# Reshaping a nanobody against a phage tail terminator-like protein

The starting design is a nanobody that rests its three binding loops (CDRs) and part of its framework against strands and loops of a phage tail terminator-like protein from Bradyrhizobium. Every structure here is computed, and every verdict on binding comes from a prediction of the interface rather than a measurement.

Target sequence: MPSKAVSDAFEARLQTWPNLTACPLVEINEVSPVQKPPYLEIEWPAAVEDRMSTGKPAVFRERGGARFIITVATNAAGWKAQVIAWADELRDLFRAQAFGGVETDEVSPAVIDERNREGTKFHVPFAVAYRYDVLK

Starting binder: EVQLAESGGGLVEPGGSLRLSCAASGRIFSILLMGWGRQAPGKQRELVATIADSGRILYVDSVKGRFTISRDNAKNTVYLQMNSLKPEDTAVYYCNAYITDLGGRESESWGQGTQVTVSS

This is the structural model for those sequences.
């Protein structure tokens, strides 16, 4: 689990994506209503904290990944081109950015892989590496 | 090896100002964090201000609004502008850096320190 400051910062930046209404963010790891595609999810697969200085207080650096998953319906006309475009937009939004004290750099390529098909849904993941420093 | 060279300490009256400088040199691949700590007699060293490679700045509450940290990346140099100095700020001030060396190892370095004395 990331710190709350990190997840809040990512959600705040995501609000600036113009297509969020068309592809809304859904709740992570909750019992959710049946959500019709398209929608966006963020997972937090790992985070670590490193001590960057000695003494008290000291700087601690949280490093981790935010895994974005775009889900689209494969029966919608032009779905593949749409999901590719949205992935490019979101990757640009988060590549090499600073927001809310969070810093990002590399963003993985979006994965287009038939193994990501689930019935009439198709999932397109990509990952954003982040860091976040605190003084404690 | 990494060397940190501090300058700018001295004696000043309460309410006065000082500007500290610290230049980093040596076998440095990158500097991930620079900053300033201080140690008063009989006390443990405390970090007071840091600036990350991104430019993110952190201060302890006791110096917020009075101290300003800045960095000149071209010179691998960090500065601490200390205003409205109080007798409680009297300490040896140490430059601090967290670096990646040319061999890829990450480590913390401290300078030798510069004395700041605030007294009437």
């Amino acid at each position: 689990m990331p710190s709350k400051a990190v997840s809040d910062a990512f959600e705040a930046r995501l609000q600036t994506w113009p297509n969020l209404t068309a592809c809304p963010l859904v709740e992570i790891n909750e019992v959710s209503p049946v959500q019709k595609p398209p929608y966006l999810e963020i997972e937090w697969p790992a985070a670590v904290e490193d001590r960057m200085s000695t003494g008290k207080p000291a700087v601690f650096r949280e490093r981790g990944g935010a895994r974005f998953i775009i889900t689209v319906a494969t029966n919608a006309a032009g779905w593949k081109a749409q999901v590719i475009a949205w992935a490019d937009e979101l990757r640009d939004l988060f590549r090499a950015q600073a927001f809310g004290g969070v810093e990002t750099d590399e963003v993985s390529p979006a994965v287009i892989d038939e193994r990501n098909r689930e019935g009439t849904k198709f999932h397109v993941p990509f990952a954003v590496a982040y860091r976040y420093d605190v003084l404690k | 090896e990494v060397q940190l060279a501090e300058s700018g300490g001295g004696l000043v009256e309460p309410g006065g100002s000082l500007r500290l400088s610290c230049a980093a040199s040596g076998r440095i691949f990158s500097i991930l964090l620079m900053g300033w700590g201080r140690q008063a007699p009989g006390k443990q060293r405390e970090l007071v201000a840091t600036i990350a490679d991104s430019g993110r700045i952190l201060y302890v509450d006791s110096v917020k609004g009075r101290f300003t940290i800045s960095r000149d990346n071209a010179k691998n140099t960090v500065y601490l502008q200390m205003n409205s100095l109080k007798p409680e700020d009297t300490a040896v001030y140490y430059c601090n850096a967290y670096i990646t060396d040319l061999g890829g190892r990450e480590s913390e370095s401290w300078g030798q320190g510069t004395q700041v004395t605030v007294s009437s």

Numbering runs sequentially along each chain and follows no antibody scheme.

In the binder's CDR1, Leu32 lies against target Met52 and hydrogen-bonds through its backbone to target Arg61, while Leu33 joins Thr50 of CDR2 on target Val59. Binder Asp53 forms salt bridges with target Arg61 and Arg131, close to the like charge of target Glu103, which hydrogen-bonds to binder Ser54. Binder Arg56 reaches target Gly101 and the backbone of target Asp133, and binder Leu58 lies along target Asp133, Val134 and Leu135.

From CDR3, Tyr98 meets target Met52, and Glu108 meets target Ser53 and Thr54. Framework residues Leu47 and Val60 between them touch target Pro57, Ala58 and Leu135.

Each mutant is made from, and compared with, the current lead, meaning the best design so far.

## Thr50 to Tyr

Problem: What happens when Thr50 in the binder's CDR2 becomes Tyr?

Solution: The predicted effect is negative, so Thr stays. Its compact side chain fits against target Val59, whereas the mutant cannot be placed reliably on the target. An aromatic ring may need more room than this spot offers.

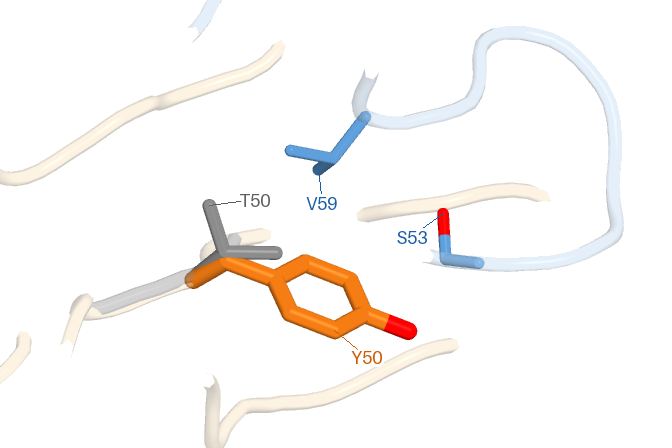
Binder Thr50 to Tyr beside target Ser53 and Val59, with the old side chain gray, the new one orange and target residues blue. Only one of the repeated predictions is pictured each time, with dashes for its possible hydrogen bonds; the text follows the consensus of the predictions, so the two can differ.

## Leu58 to Arg

Problem: How does the binder respond to Leu58 to Arg in CDR2?

Solution: With a strongly negative predicted effect, the replacement is dropped. Leu lines the target strand from Asp133 to Leu135, and with Arg no convincing complex emerges. A charged group probably suits the nonpolar side chains of that stretch poorly.

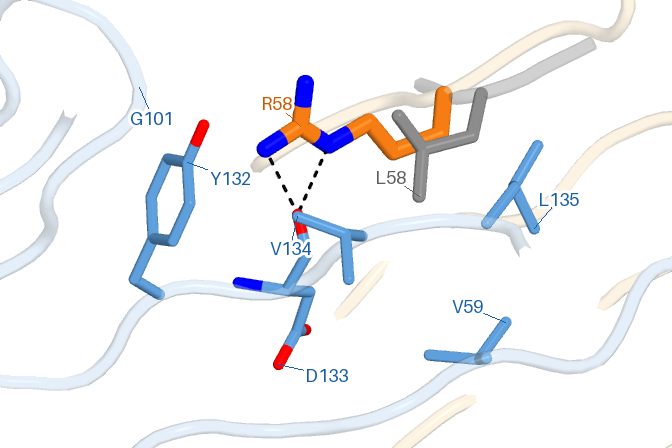
Binder Leu58 to Arg, with target Val59, Asp133, Val134 and Leu135.

## Tyr59 to Ile

Problem: What follows from Tyr59 to Ile, also in the binder's CDR2?

Solution: The predicted effect is about neutral, and the current lead keeps Tyr. Either side chain only grazes target Leu135, so there appears to be little to gain or lose.

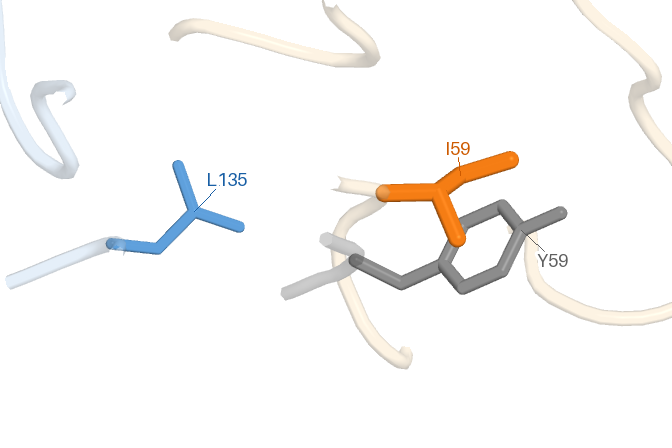
Binder Tyr59 to Ile near target Leu135.

## Leu32 to Phe

Problem: How does Leu32 to Phe in the binder's CDR1 fare?

Solution: The predicted effect is strongly negative, and Leu remains. Leu touches target Met52 while its backbone bonds to target Arg61, but the mutant's placement is uncertain. Both residues are hydrophobic, which suggests that the ring's size or shape is the difficulty.

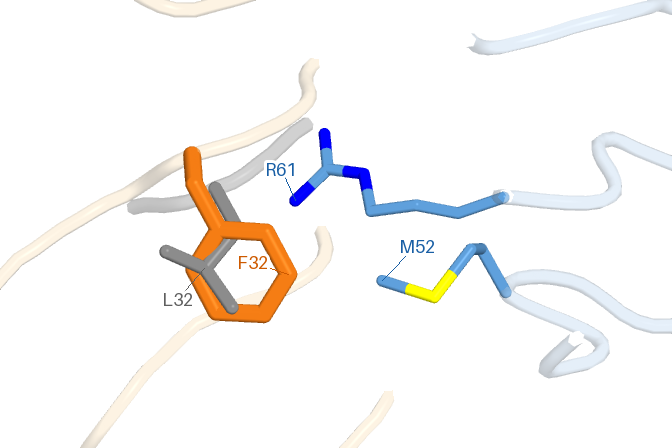
Binder Leu32 to Phe, with target Met52 and Arg61.

## Ala52 to Phe

Problem: What does Ala52 to Phe do in the binder's CDR2?

Solution: It is roughly neutral in the prediction and is not carried forward. Ala only brushes target Arg61 and Asp133, while Phe settles against target Val59 and Asp133. A backbone hydrogen bond also appears between binder Arg45 and target Lys56. The ring evidently fits, but added contact need not improve predicted binding.

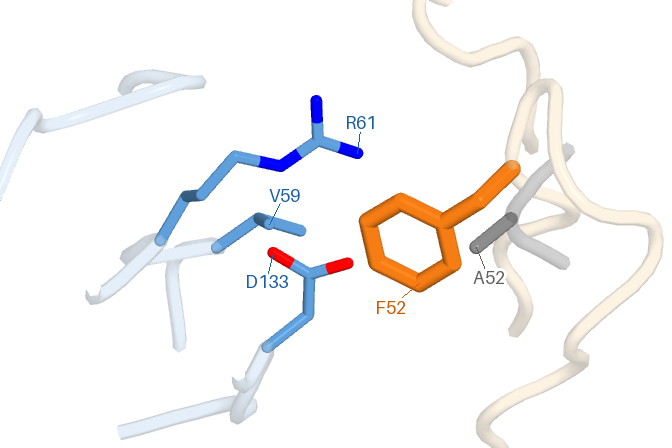
Binder Ala52 to Phe among target Val59, Arg61 and Asp133.

## Asp53 to Leu

Problem: What is the result of Asp53 to Leu in the binder's CDR2?

Solution: Here the predicted effect is negative, and Asp is retained. Leu removes a like charge near target Glu103, but it cannot form salt bridges with target Arg61 and Arg131, and the mutant finds no dependable position. The attraction seems to outweigh the repulsion.

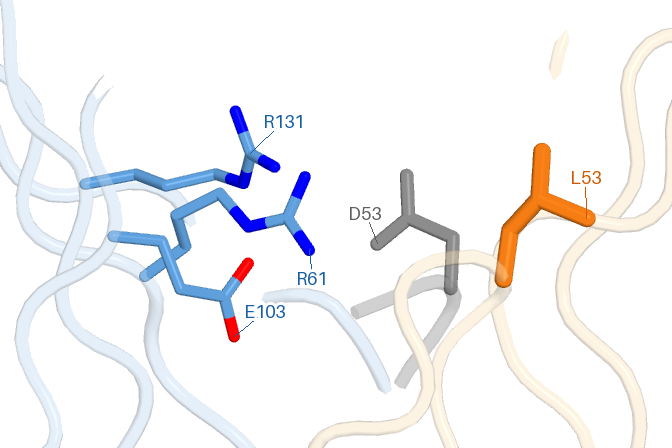
Binder Asp53 to Leu, with target Arg61, Glu103 and Arg131.

## Leu33 to Arg, Ala52 to Tyr, Leu58 to Ile, Glu108 to Ile

Problem: What if the binder takes Leu33 to Arg, Ala52 to Tyr, Leu58 to Ile and Glu108 to Ile together?

Solution: The combined predicted effect is strongly negative, and none is kept. No trustworthy arrangement results. Ile cannot reproduce the side-chain hydrogen bonding of binder Glu108 to target Thr54, and Arg brings charge to a position that met target Val59. Either could matter, but the four replacements cannot be separated.

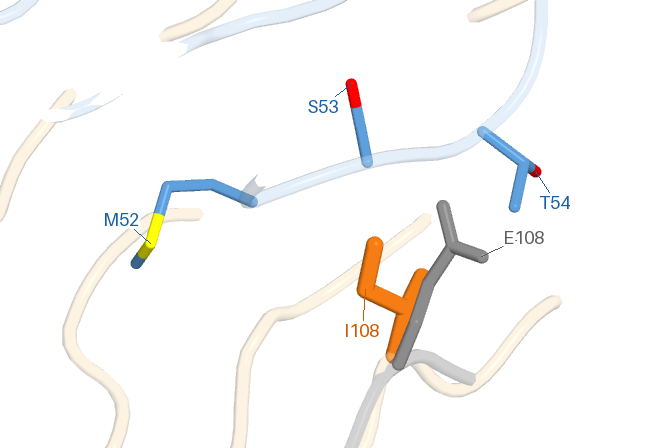
Binder Glu108 to Ile, overlaid on the current lead's pose, with target Met52, Ser53 and Thr54.

## Ala52 to Leu, Asp53 to Ser, Ile57 to Pro, Glu108 to Asp

Problem: How do Ala52 to Leu, Asp53 to Ser and Ile57 to Pro in CDR2 combine with Glu108 to Asp in CDR3?

Solution: Their predicted effect is strongly negative, so the current lead stands. Ser gives up the charge that paired with target Arg61 and Arg131, and the shorter Asp may not reach target Thr54. Without a reliable model of this complex, both remain possibilities.

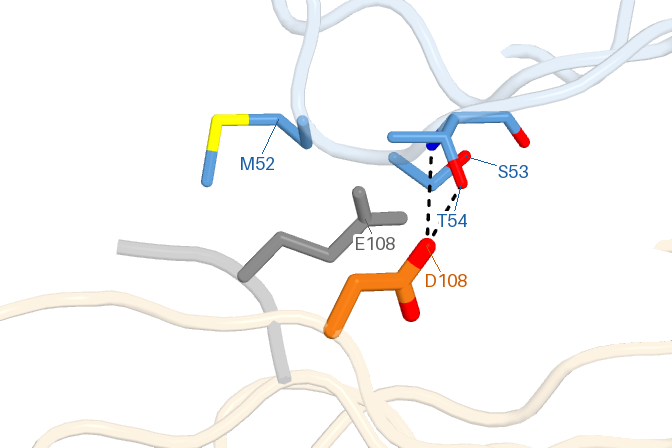
Binder Glu108 to Asp beside target Met52, Ser53 and Thr54.

## Ser54 to Ala, Arg56 to Ser, Tyr98 to Ile, Glu108 to Tyr

Problem: What comes of Ser54 to Ala and Arg56 to Ser in CDR2, plus Tyr98 to Ile and Glu108 to Tyr in CDR3?

Solution: A large negative effect is predicted, and the mutant is set aside. Ala lacks the hydroxyl for bonding to target Glu103, and Ser has much less reach than Arg toward the backbone of target Asp133. The partners of target Met52 and Thr54 change too. The binding geometry is unresolved, and no single cause can be assigned.

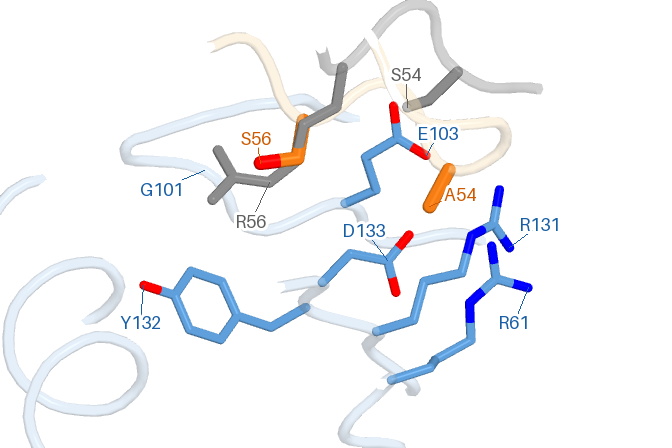
Binder Arg56 to Ser and Ser54 to Ala, with target Gly101, Glu103, Arg131 and Asp133.

## Leu33 to Ile, Thr50 to Met, Asp53 to Tyr, Arg56 to Ser

Problem: How does the binder fare with Leu33 to Ile, Thr50 to Met, Asp53 to Tyr and Arg56 to Ser?

Solution: The predicted effect is strongly negative, leaving the current lead unchanged. The first two replacements alter side chains resting on target Val59. The others remove the groups that bonded to the target's arginines and its Asp133 backbone. The mutant docks in no clear way, possibly because those polar links are missing.

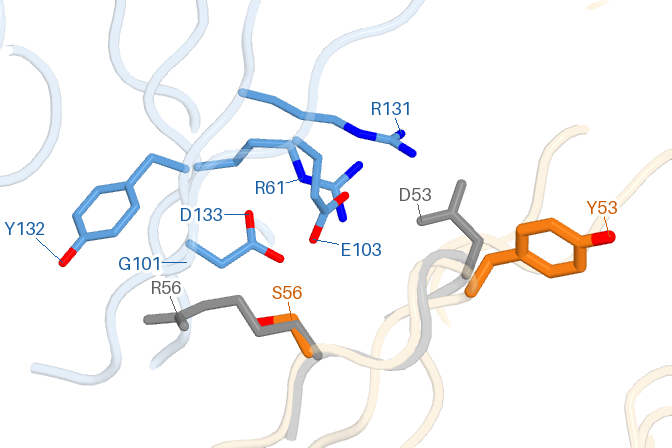
Binder Arg56 to Ser and Asp53 to Tyr, overlaid on the current lead's pose, with target Arg61, Glu103, Arg131 and Asp133.

## Tyr98 to Glu

Problem: What does Tyr98 to Glu do in the binder's CDR3?

Solution: Its predicted effect is negative, and Glu is not adopted. Tyr leans on target Met52, while the mutant has no well-defined placement. A short, acidic side chain is probably a poor cover for methionine.

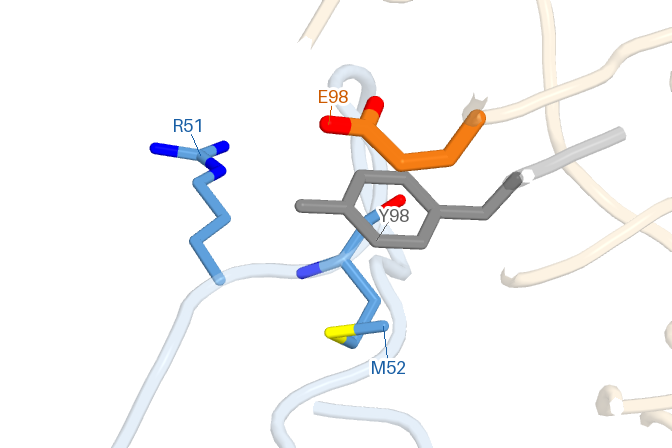
Binder Tyr98 to Glu, with target Arg51 and Met52.

## Tyr98 to Arg

Problem: What does Tyr98 to Arg do at the same binder position?

Solution: The predicted effect is positive, and this mutant becomes the current lead. Arg still lies against target Met52, plausibly because its long side chain offers more packing surface than Glu does.

Elsewhere, backbone hydrogen bonds form from binder Arg45 to target Lys56 and from binder Leu47 to target Pro57. Binder Ser54 gains a hydrogen bond to target Arg131, while binder Leu32 leaves target Met52. The benefit may partly reflect this wider resettling.

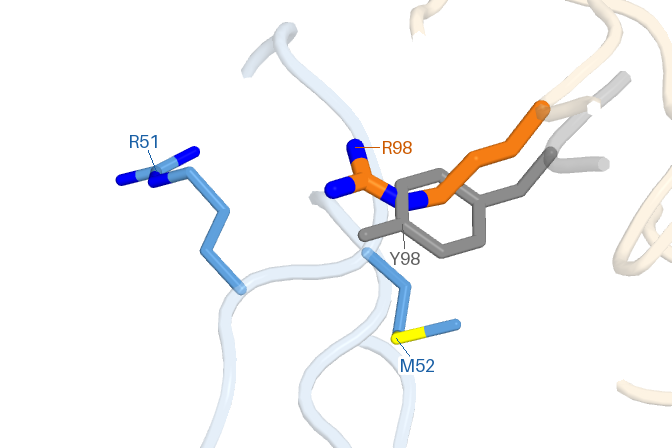
Binder Tyr98 to Arg, with target Arg51 and Met52.

## Leu32 to Phe, Leu33 to Met, Ser54 to Gly, Arg98 to Asn

Problem: What happens when the binder combines Leu32 to Phe, Leu33 to Met, Ser54 to Gly and Arg98 to Asn?

Solution: Together they have a strongly negative predicted effect and are discarded. Gly has no side chain to bond with target Glu103 and Arg131, and the residues covering target Met52 change. No credible complex is obtained. Phe at binder position 32 was already damaging alone in the starting design, so it may contribute.

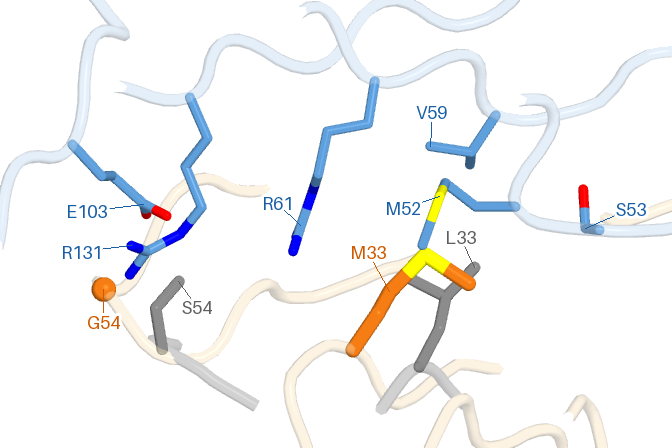
Binder Leu33 to Met and Ser54 to Gly, with target Met52, Val59, Glu103 and Arg131.

## Leu33 to His

Problem: How does Leu33 to His in CDR1 affect the binder?

Solution: The effect is predicted to be negative, so Leu stays. Leu spans target Met52 and Val59, whereas His keeps only the methionine. Binder Ser54 also loses its hydrogen bond to target Arg131. A flat, polar ring seems less suited to this hydrophobic patch.

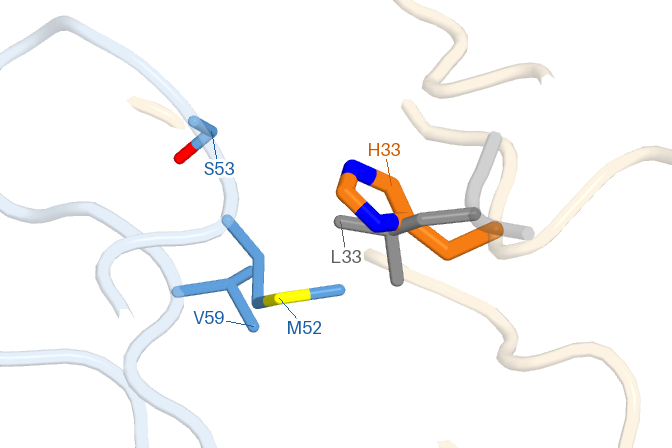
Binder Leu33 to His near target Met52, Ser53 and Val59.

## Leu32 to Arg, Leu33 to Val, Arg56 to Tyr, Leu58 to Val

Problem: What results from Leu32 to Arg and Leu33 to Val in CDR1, with Arg56 to Tyr and Leu58 to Val in CDR2?

Solution: The predicted effect is large and negative, and the current lead holds. The new Arg would put positive charge near target Arg61, and the valines offer less bulk to target Met52, Val59 and Leu135. Tyr may also miss the backbone of target Asp133. These are inferences, since the mutant's position is uncertain.

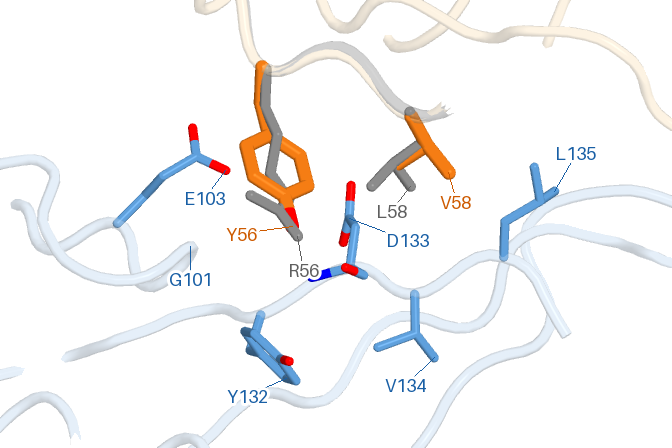
Binder Arg56 to Tyr and Leu58 to Val, overlaid on the current lead's pose, with target Gly101, Asp133, Val134 and Leu135.

## Leu32 to Asp

Problem: How does Leu32 to Asp in the binder's CDR1 fare?

Solution: A positive effect is predicted, and Asp32 joins Arg98 in the current lead. By this stage Leu only skims target Arg61, while Asp forms a salt bridge with it. A small, complementary charge plausibly suits a site where bulky Phe did badly.

Binder Arg56 and Leu58 gain packing against target Asp133 and Val59, respectively. The framework loses its backbone bonds to target Lys56 and Pro57 and its contact with target Ala58, so these appear dispensable.

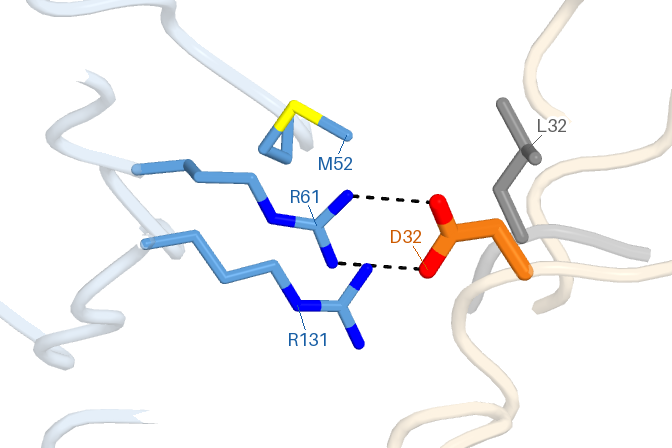
Binder Leu32 to Asp, with target Met52, Arg61 and Arg131.

## Leu33 to Ile, Ile57 to Pro, Leu102 to Pro, Ser107 to Thr

Problem: What if the binder takes Leu33 to Ile in CDR1, Ile57 to Pro in CDR2, and Leu102 to Pro and Ser107 to Thr in CDR3?

Solution: The predicted effect is positive, and all four enter the current lead. Like Leu before it, binder Ile33 touches target Met52 and Val59. The other three positions make no lasting target contact before or after, and the packing just gained by binder Arg56 and Leu58 disappears.

The contacts do not explain the improvement. Proline might steady the loops, but no replacement is tested alone. Ile33 and Pro57 each appeared in a rejected combination, so a group's outcome need not apply to every member.

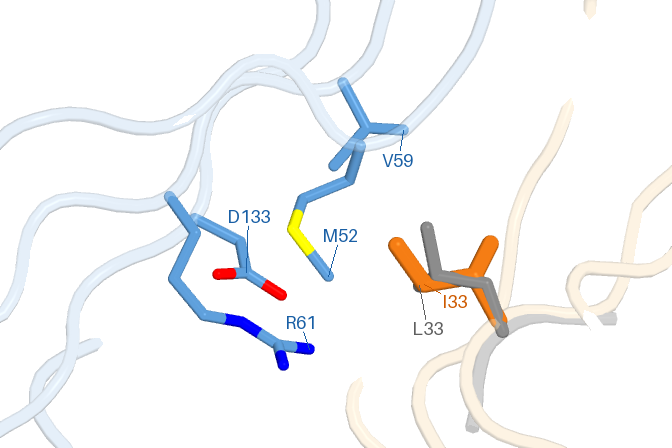
Binder Leu33 to Ile, with target Met52, Val59, Arg61 and Asp133.

## The resulting design

That mutant is the best overall, with a confidently modelled interface and a strongly positive predicted effect relative to the start. It carries Leu32 to Asp, Leu33 to Ile, Ile57 to Pro, Tyr98 to Arg, Leu102 to Pro and Ser107 to Thr.

Final binder: EVQLAESGGGLVEPGGSLRLSCAASGRIFSIDIMGWGRQAPGKQRELVATIADSGRPLYVDSVKGRFTISRDNAKNTVYLQMNSLKPEDTAVYYCNARITDPGGRETESWGQGTQVTVSS

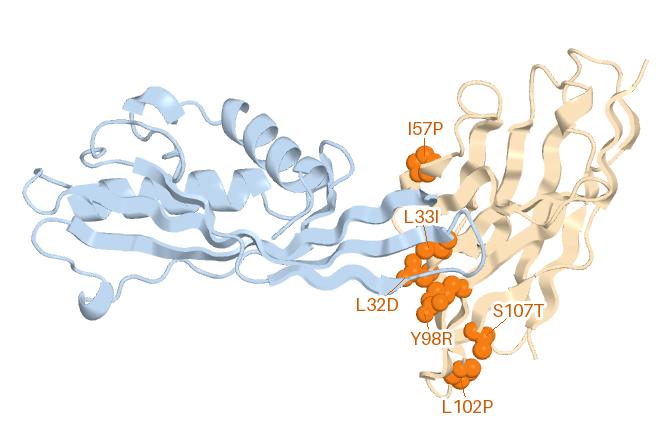
The whole final complex, with the target pale blue, the binder pale orange and side chains that differ from the start as orange spheres.

## What this target wants from a binder

The predictions favor acidic side chains facing the target's arginines, with binder Asp32 at target Arg61 and binder Asp53 at target Arg131. They also favor compact, uncharged packing: Ile or Leu at binder position 33 over target Met52 and Val59, binder Thr50 on that same valine, and binder Leu58 along target Asp133 to Leu135. At binder position 98 they prefer Arg, which in the final model both covers target Met52 and hydrogen-bonds to its backbone.

The favored design retains hydrogen bonds from binder Ser54 to target Glu103, binder Arg56 to the backbone of target Gly101 and Asp133, and binder Glu108 to target Thr54. These residues change only in groups, so their individual importance is less certain.

The predictions argue against bulky rings at binder positions 32 and 50, His at 33, Leu at 53, Arg at 58 and Glu at 98. They also discourage replacing several contacting residues at once, since every such mutant fares far worse than the lead it comes from.